Researcher: The starting design is an antibody Fv against 4-carboxymuconolactone decarboxylase from Actinomycetes.

Target: MNDRLALGLARQAELAGPDDRRRDTYARVARIAPDLPRLAIEFAWGDIHRRPGLDAARRELVVLGALIALGGVHAQIESHLDSALNAGLSPGELVEAIMQALPYAGFPRVFAAMDLACDVFERRGVVPARPPDMKE

Starting design: VH: QVQLVQSGAEVKKPGSSVKVSCKASGGDFRVYAYHWVRQAPGQGLEWMGEIITAQKRLDYNQRFKGRVTITADESTSTAYMELSSLRSEDTAVYYCARGLSPFQPRILGIWGQGTLVTVSS VL: DIVMTQTPLSLSVTPGQPASISCRSSQSLLASEPNTYLHWYLQKPGQSPQLLIYEASKRASGVPDRFSGSGSGTDFTLKISRVEAEDVGVYYCMQAVKSPYTFGQGTKLEIK

Modelled complex:
């Protein structure tokens, strides 16, 4: 038995908050493919996310950029918006991160991610700080 | 073979405390949930709380939060439950149970043999 | 707290006959959960509880196929198609949707 599963679970838990949805999906998938959630936790969280040299908040920004560009992975984008907030990123910083993806991912994917951000903010009871008015 | 072996029966006076142990064998202790459940004589089952050490998760039934402390020692693969300010109505068999898998922590798949705690003056 | 109510509380069955135990929750167990965290346990005389059915309908390892579970939302049923002498004990349903996790009162099954 190696340490990768325990380390991956610990890392994910630091960032998962009270939301159990990701674990519910893993439990369901484990019924038919038990290695898939284990490998995901071991590799993505235990091996990669835990690497030194970049903090959790910055790692979540890179993950969000990649998921937005991939498209069609709404559950994963939503989960990582939660993880980014738990890593200490503000709602306003997440809006800016999603906006930063626009030149590279395009409007449809960015609108979808922004819609998911609205859902996450509403569920958590948070709002982005009102941006300075550029024109009124 | 996964086994949960609990400490032996105890007789306590009202107002004292008891600490029950649950030693796990088999598997990686760190990744499973460990639950405590009690059963008063002739009564049903009552969930007291859970711990998962890898996730730093600790959850108590609000009914016991002021009196129950759940801890774990990874080096000995042992979970503990301490109940303080004992009353006669705390006389019960105390069970530990382990989650069915690391991904099914809410399914109490493996149970210890139980520890009878008797509180009498 | 979610209250779990079992009926009947006691059941006396002739060997070979079917048995059915009902469990009702005070709140839906389907809310935003993709899994149904409703489990059934059997406590045989003098023994620890043992897992029988998990997630409403899935049999635990080693549990005979004469045991089946069904239901969703607030109403759940455990069925034994043909009761045997070894099935005596107390059956408990449990919800693990919302802390604190709670058990039904138990249904004692006896052989007539």
């Amino acid at each position: 038995m190696n340490d990768r599963l325990a380390l991956g679970l610990a890392r994910q838990a630091e960032l998962a908050g009270p939301d159990d949805r990701r674990r519910d999906t893993y439990a369901r998938v484990a019924r038919i493919a038990p290695d898939l959630p284990r490998l995901a936790i071991e590799f993505a969280w235990g091996d990669i996310h835990r690497r030194p040299g970049l903090d959790a908040a910055r790692r979540e920004l890179v993950v969000l950029g990649a998921l937005i560009a991939l498209g069609g992975v709404h559950a994963q984008i939503e989960s990582h918006l939660d993880s980014a907030l738990n890593a200490g990123l503000s709602p306003g910083e997440l809006v800016e991160a999603i906006m930063q993806a626009l030149p590279y991912a395009g409007f449809p994917r960015v609108f979808a991610a922004m819609d998911l951000a609205c859902d996450v903010f509403e569920r958590r009871g948070v709002v982005p700080a009102r941006p300075p008015d550029m024109k009124e | 073979q996964v086994q949960l072996v609990q400490s032996g029966a105890e007789v306590k006076k009202p107002g004292s405390s008891v600490k029950v142990s649950c030693k796990a064998s088999g598997g990686d202790f760190r990744v499973y949930a460990y639950h405590w459940v009690r059963q008063a004589p002739g009564q049903g089952l009552e969930w007291m709380g859970e711990i998962i050490t890898a996730q730093k998760r600790l959850d108590y039934n609000q009914r016991f939060k002021g009196r129950v402390t759940i801890t774990a020692d990874e080096s000995t693969s042992t979970a503990y439950m301490e109940l303080s300010s004992l009353r006669s109505e705390d006389t019960a068999v105390y069970y530990c149970a382990r989650g069915l898998s690391p991904f099914q922590p809410r399914i109490l798949g493996i149970w210890g043999q139980g520890t009878l705690v008797t509180v009498s003056s | 707290d979610i209250v779990m109510t079992q009926t009947p509380l006691s059941l006396s069955v002739t060997p070979g006959q079917p048995a059915s135990i009902s469990c009702r929750s005070s709140q839906s167990l389907l809310a935003s959960e993709p899994n149904t965290y409703l489990h059934w346990y059997l406590q045989k005389p003098g023994q620890s509880p043992q897992l029988l059915i998990y997630e409403a309908s899935k049999r635990a390892s080693g549990v005979p196929d004469r045991f089946s579970g069904s239901g969703s939302g607030t109403d759940f049923t455990l069925k034994i198609s043909r009761v045997e002498a070894e099935d005596v004990g107390v059956y408990y349903c449990m919800q693990a949707v919302k802390s604190p996790y709670t058990f039904g009162q138990g249904t004692k099954l006896e052989i007539k």

How does it sit?

Modeller: Every structure and binding outcome here is computed, not measured. Numbering is sequential along each chain, and residues not marked heavy or light are the target's.

The site is mostly helical. Heavy V31, heavy A54, heavy Q55 and heavy P102 cover a nonpolar strip of L5, A6, L9 and A13, and heavy R30 forms a salt bridge with D3. Heavy F103 rests against P37, R38 and I41. Heavy R106, light N35 and light Y37 gather around D24, while light K58 lies beside R31.

Researcher: How does the first trial, heavy P102→N + light Y37→T, fare?

Modeller: It scores far below the start, which remains the baseline. No reliable pose emerges, so only the old contacts offer clues. The CDR-H3 proline touches L5, and the CDR-L1 tyrosine hydrogen-bonds to D24. Polar asparagine may suit leucine poorly, and threonine may not reach D24, but either mutation could be responsible.

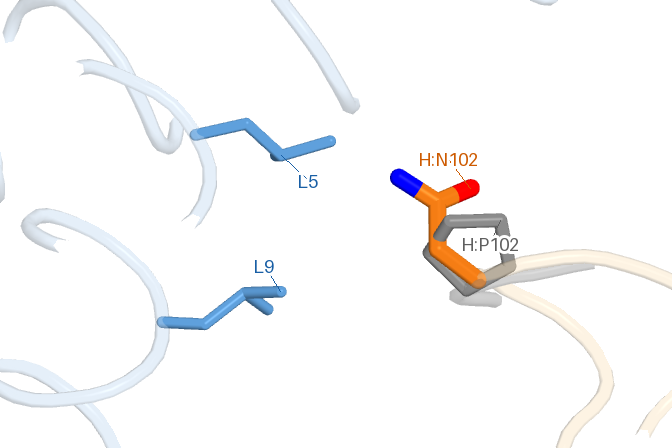
Heavy P102→N laid onto the earlier pose near L5 and L9, with the old side chain gray, the new one orange and target residues blue. Dashes in these pictures mark polar contacts in a single prediction; the text goes by what most predictions agree on, which may be fewer bonds.

Researcher: What about heavy Q55→V + light N35→Y?

Modeller: That pair also scores far below the baseline and cannot be placed with confidence. Heavy Q55, in CDR-H2, lies along L9 and A13 and hydrogen-bonds to R23, while light N35 bonds to the backbone of D24. Both amides go at once, so their effects cannot be separated.

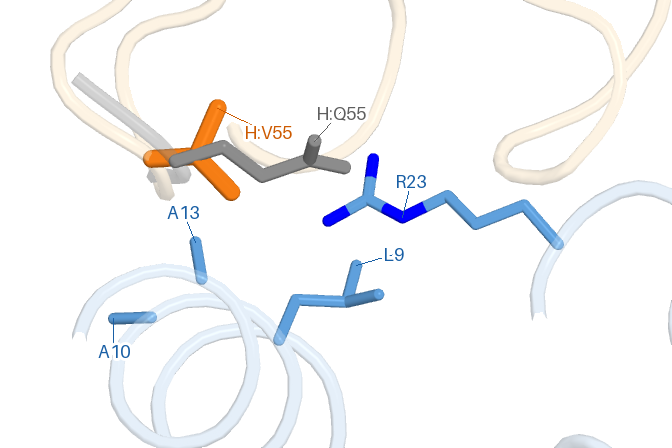
Heavy Q55→V with L9, A10, A13 and R23.

Researcher: And light K58→Y, in CDR-L2?

Modeller: This scores far above the baseline and replaces it. Lysine holds a positive charge next to the positive R31, whereas tyrosine keeps the packing and adds a hydrogen bond. Relief of repulsion is the likely benefit. Elsewhere, heavy F103 gains L5 and heavy Q104 gains A27 and A30, although heavy R106 loses its salt bridge with D24.

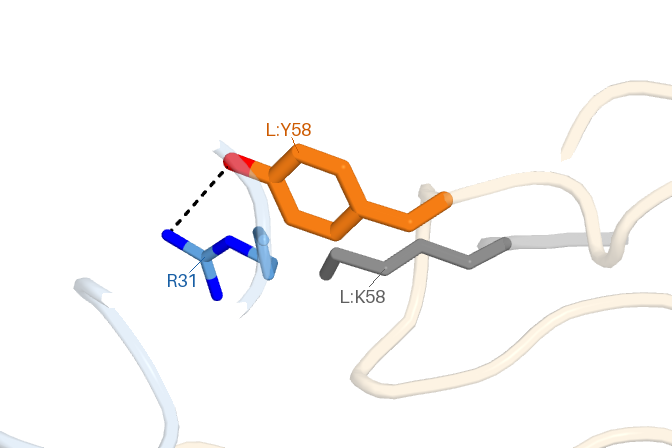
Light K58→Y beside R31.

Researcher: What does heavy V31→F do in CDR-H1?

Modeller: It scores far below the new baseline. Valine nestles against L5, A6 and L9, and with phenylalanine there is no dependable pose. Both are hydrophobic, so the ring is probably too large for a position this close to the helix.

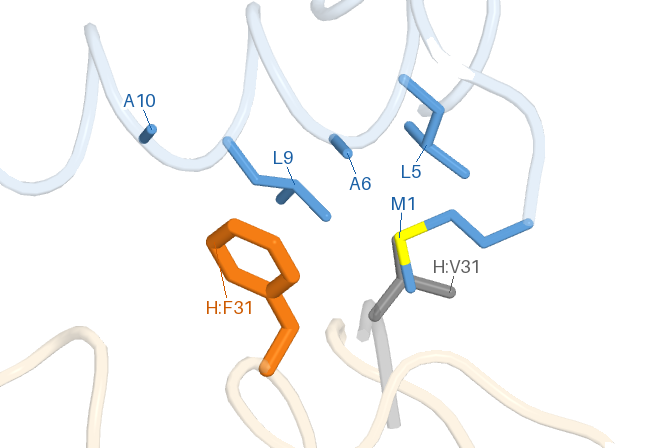
Heavy V31→F near L5, A6 and L9.

Researcher: How about heavy G27→E + heavy D28→T + light N35→S?

Modeller: Together they score far below the baseline, leaving the pose uncertain. In the baseline, heavy G27 grazes M1, heavy D28 leans on it, and light N35 contacts D24 and R28. Replacing glycine may restrict CDR-H1, and serine may be too short to bond to the D24 backbone, but neither idea is tested alone.

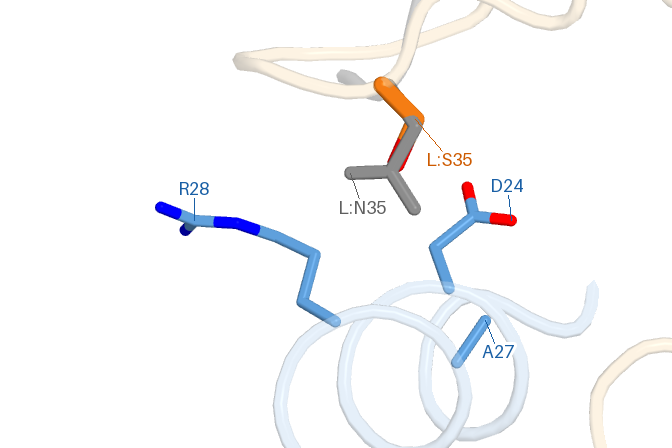
Light N35→S with D24, A27 and R28.

Researcher: What comes of heavy P102→L + heavy F103→V + light Y54→T?

Modeller: The variant scores below the baseline. Leucine reaches beyond L5 to L9, R38 and I41, but valine keeps only Y26, where phenylalanine also spans L5, P37, R38 and I41. Light position 54, in the framework, only brushes R31 either way. Light S32 gains a hydrogen bond to D24, while light Y58 loses its bond to R31 and heavy Q104 leaves A30. Plausibly, the leucine cannot make up for the missing phenylalanine ring.

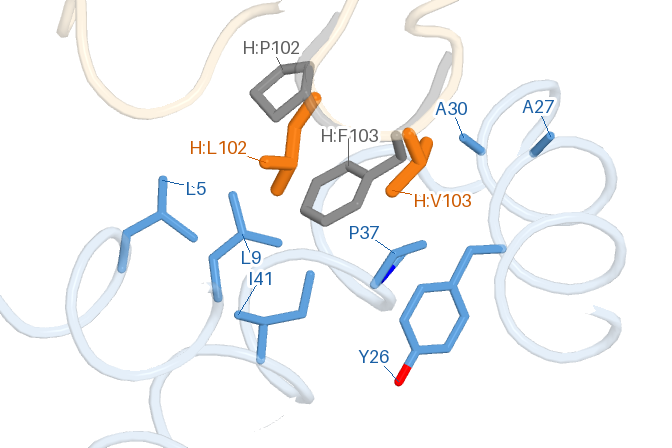
Heavy F103→V and heavy P102→L among L5, L9, Y26, P37 and I41.

Researcher: And heavy D28→F by itself?

Modeller: It scores far below the baseline, with no trustworthy pose. The aspartate touches only M1, which does not explain so large a drop. A small charged residue may suit the loop's shape or exposure better than a bulky ring.

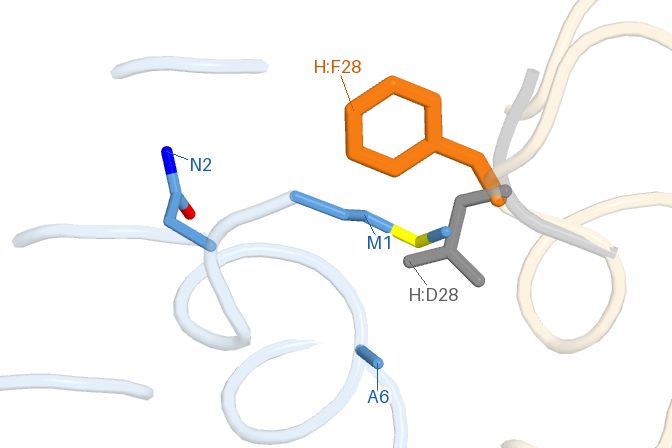
Heavy D28→F laid onto the earlier pose near M1, N2 and A6.

Researcher: Where does heavy A54→V + heavy Q104→V land?

Modeller: Below the baseline. Valine at heavy 54 extends alanine's contact with A6 to L9 and A10, while valine at heavy 104 keeps A27 but gives up A30. Heavy D28, heavy R30 and heavy P102 also lose their packing against M1, A6 and L5, respectively. Added bulk may nudge these neighbours off the target, though the shortened CDR-H3 side chain could matter too.

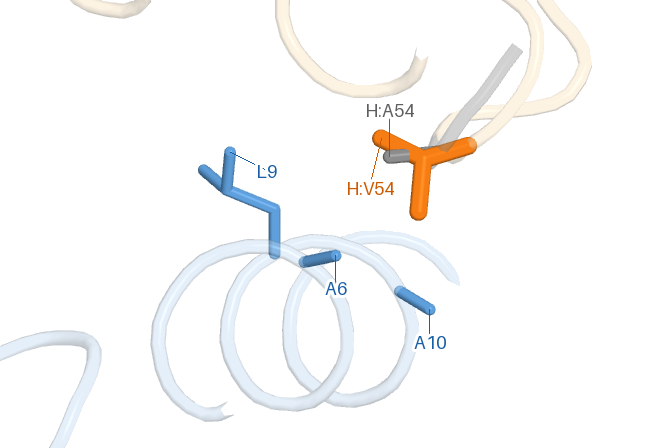
Heavy A54→V against A6, L9 and A10.

Researcher: What about heavy D28→T + heavy V31→G + light N35→Q?

Modeller: This trial scores far below the baseline and gives no convincing pose. Glycine removes the side chain that fits against L5, A6 and L9, glutamine may misplace the amide that bonds to D24, and threonine changes the residue beside M1. Any of them could contribute.

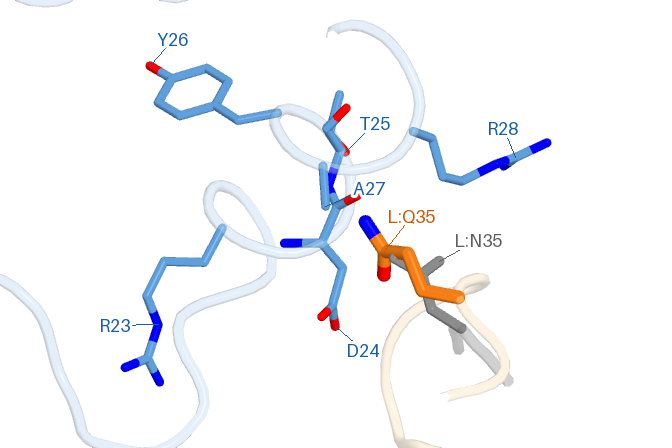
Light N35→Q laid onto the earlier pose near D24, A27 and R28.

Researcher: How does heavy R30→K + light P34→G compare?

Modeller: It scores about level with the baseline and is not kept. Lysine preserves the salt bridge with D3 and the contact with A6, suggesting that either positive side chain serves. Glycine drops proline's contact with D24, and heavy D28 leaves M1. Possibly in compensation, heavy R106 pairs with D24 again, and light E33 gains a salt bridge with R21 and a backbone hydrogen bond to R28.

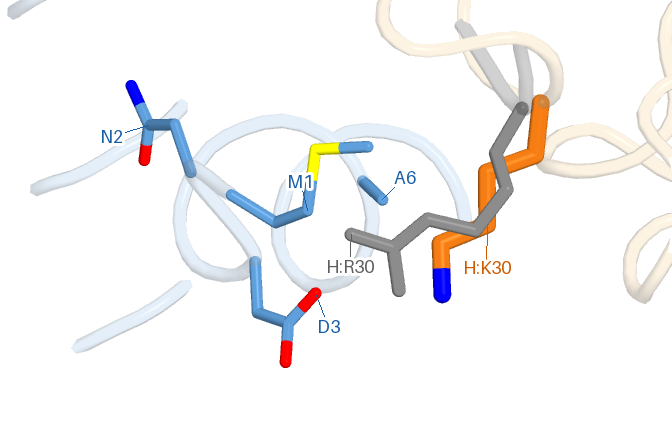
Heavy R30→K near D3 and A6.

Researcher: And heavy F103→I alone?

Modeller: Isoleucine scores below the baseline. Of the ring's contacts with L5, Y26, P37, R38 and I41, only P37 survives. Heavy R106 regains D24, but light Y58 loses its hydrogen bond to R31. Hydrophobicity alone seems insufficient, as this patch appears to need the breadth of a ring.

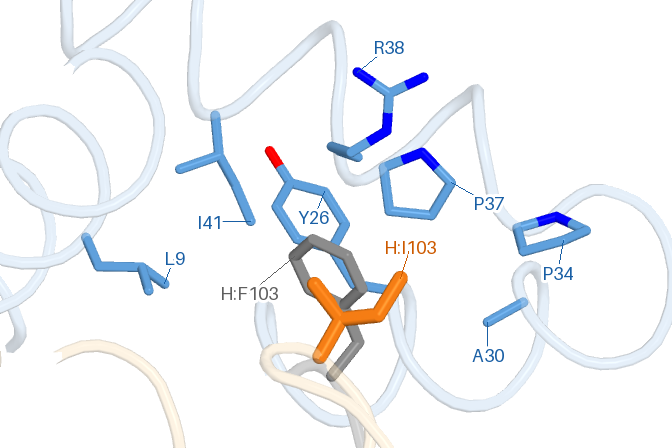
Heavy F103→I with Y26, P37, R38 and I41.

Researcher: What happens with heavy R30→Y + heavy Q104→L + light E33→N?

Modeller: The combination scores far below the baseline, and its placement is unresolved. Neutralising light E33 should ease repulsion from nearby D24, but tyrosine cannot form arginine's salt bridge with D3, and leucine changes the side chain lying on A27 and A30. The lost charge pair is a plausible cause, though not an isolated one.

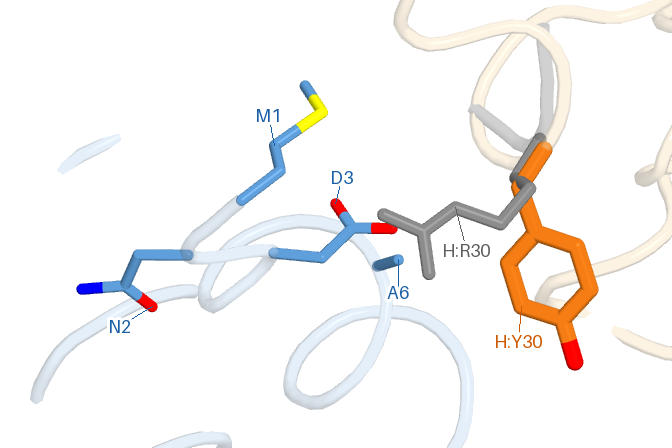
Heavy R30→Y near D3 and A6.

Researcher: How about heavy D28→R + light Y58→R?

Modeller: The two arginines score far below the baseline, again without a reliable pose. One replaces tyrosine's hydrogen-bonding ring with a positive charge beside R31, probably restoring repulsion. The other reverses the charge beside M1, at a position already sensitive to mutation.

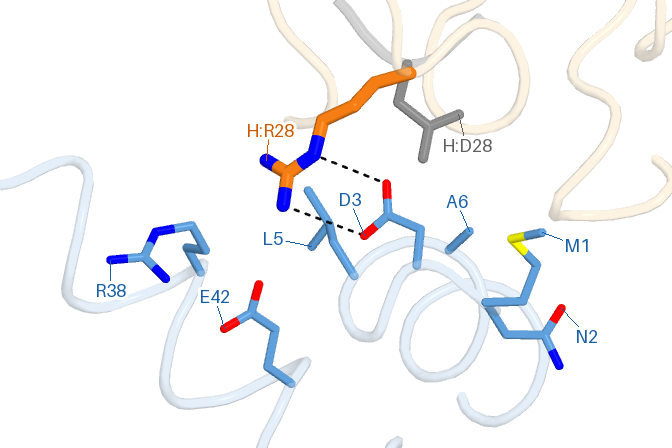
Heavy D28→R near M1, N2, D3 and R38.

Researcher: What does light Y58→T do?

Modeller: It scores roughly the same as the baseline, so tyrosine stays. Threonine hardly reaches R31 and makes no hydrogen bond to it, while heavy R106 recovers its salt bridge with D24. That suggests tyrosine's advantage over lysine comes mainly from removing the charge.

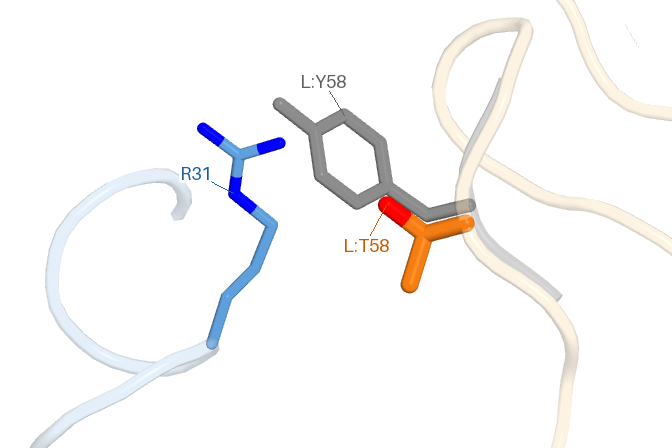
Light Y58→T beside R31.

Researcher: And heavy Q55→M + light N35→Y?

Modeller: This pair scores above the baseline, and both mutations carry forward. Methionine keeps L9 and A13 and also lies against R23. Tyrosine gives up D24, including the backbone hydrogen bond, and rests on A27 and R28. The same tyrosine accompanies heavy Q55→V in a low-scoring trial, so long, flexible methionine may fit this strip better than short, branched valine. However, those variants also differ at light 58.

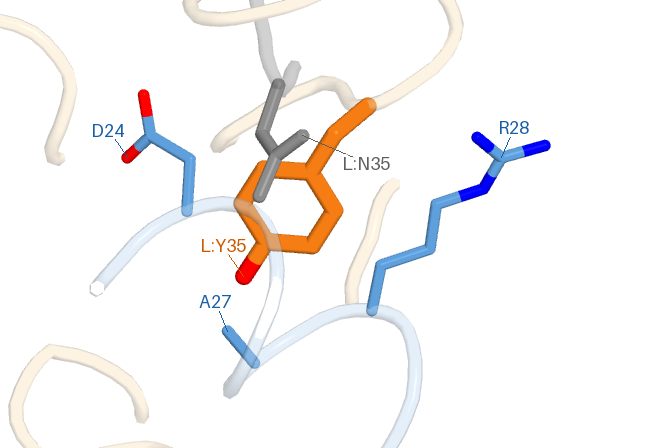
Light N35→Y with D24, A27 and R28.

Researcher: What about heavy P105→E + light Y35→N + light Y58→Q?

Modeller: It scores above the baseline and takes its place. Proline at heavy 105 has no consistent target contact, whereas glutamate forms a salt bridge with R23. The restored asparagine trades A27 for D24, keeps R28, and hydrogen-bonds to R21 and the D24 backbone. Neutral glutamine stays against R31 without tyrosine's hydrogen bond. Heavy R106 pairs with D24 again, and light S32 and light E33 make backbone hydrogen bonds to R21. The richer polar network probably helps, but no single mutation can take the credit.

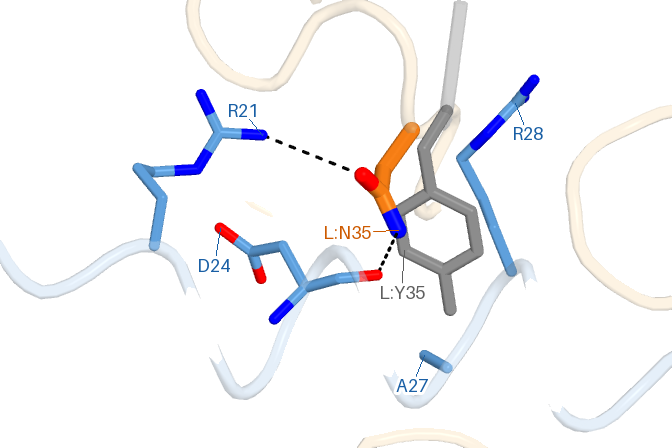
Light Y35→N with R21, D24, A27 and R28.

Researcher: Which design is best overall?

Modeller: That one, which differs from the start by heavy Q55→M + heavy P105→E + light K58→Q. It scores far above the start, and its interface is predicted with confidence.

Final design: VH: QVQLVQSGAEVKKPGSSVKVSCKASGGDFRVYAYHWVRQAPGQGLEWMGEIITAMKRLDYNQRFKGRVTITADESTSTAYMELSSLRSEDTAVYYCARGLSPFQERILGIWGQGTLVTVSS VL: DIVMTQTPLSLSVTPGQPASISCRSSQSLLASEPNTYLHWYLQKPGQSPQLLIYEASQRASGVPDRFSGSGSGTDFTLKISRVEAEDVGVYYCMQAVKSPYTFGQGTKLEIK

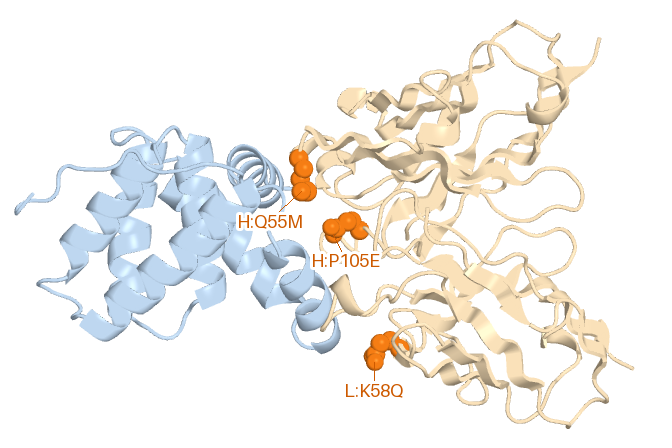
The whole final complex, with the target pale blue, the binder pale orange and side chains that differ from the start as orange spheres.

Researcher: What does this target want from a binder?

Modeller: The predictions favor nonpolar side chains sized to their sites. Along the helix from L5 to A13, that means compact heavy V31 and heavy A54, with the longer heavy M55 reaching R23. The patch around Y26, P37 and I41 prefers the ring of heavy F103.

They also favor matched charges: a positive residue at heavy 30 for D3, heavy E105 for R23, heavy R106 for D24, and a neutral residue at light 58 beside R31. Light N35 and light Y37 supply hydrogen bonds to D24, though light 35 can accommodate tyrosine.

Single mutations give the clearest warnings for predicted binding: avoid a bulky ring at heavy 28 or 31, a smaller branched side chain at heavy 103, and a positive charge at light 58.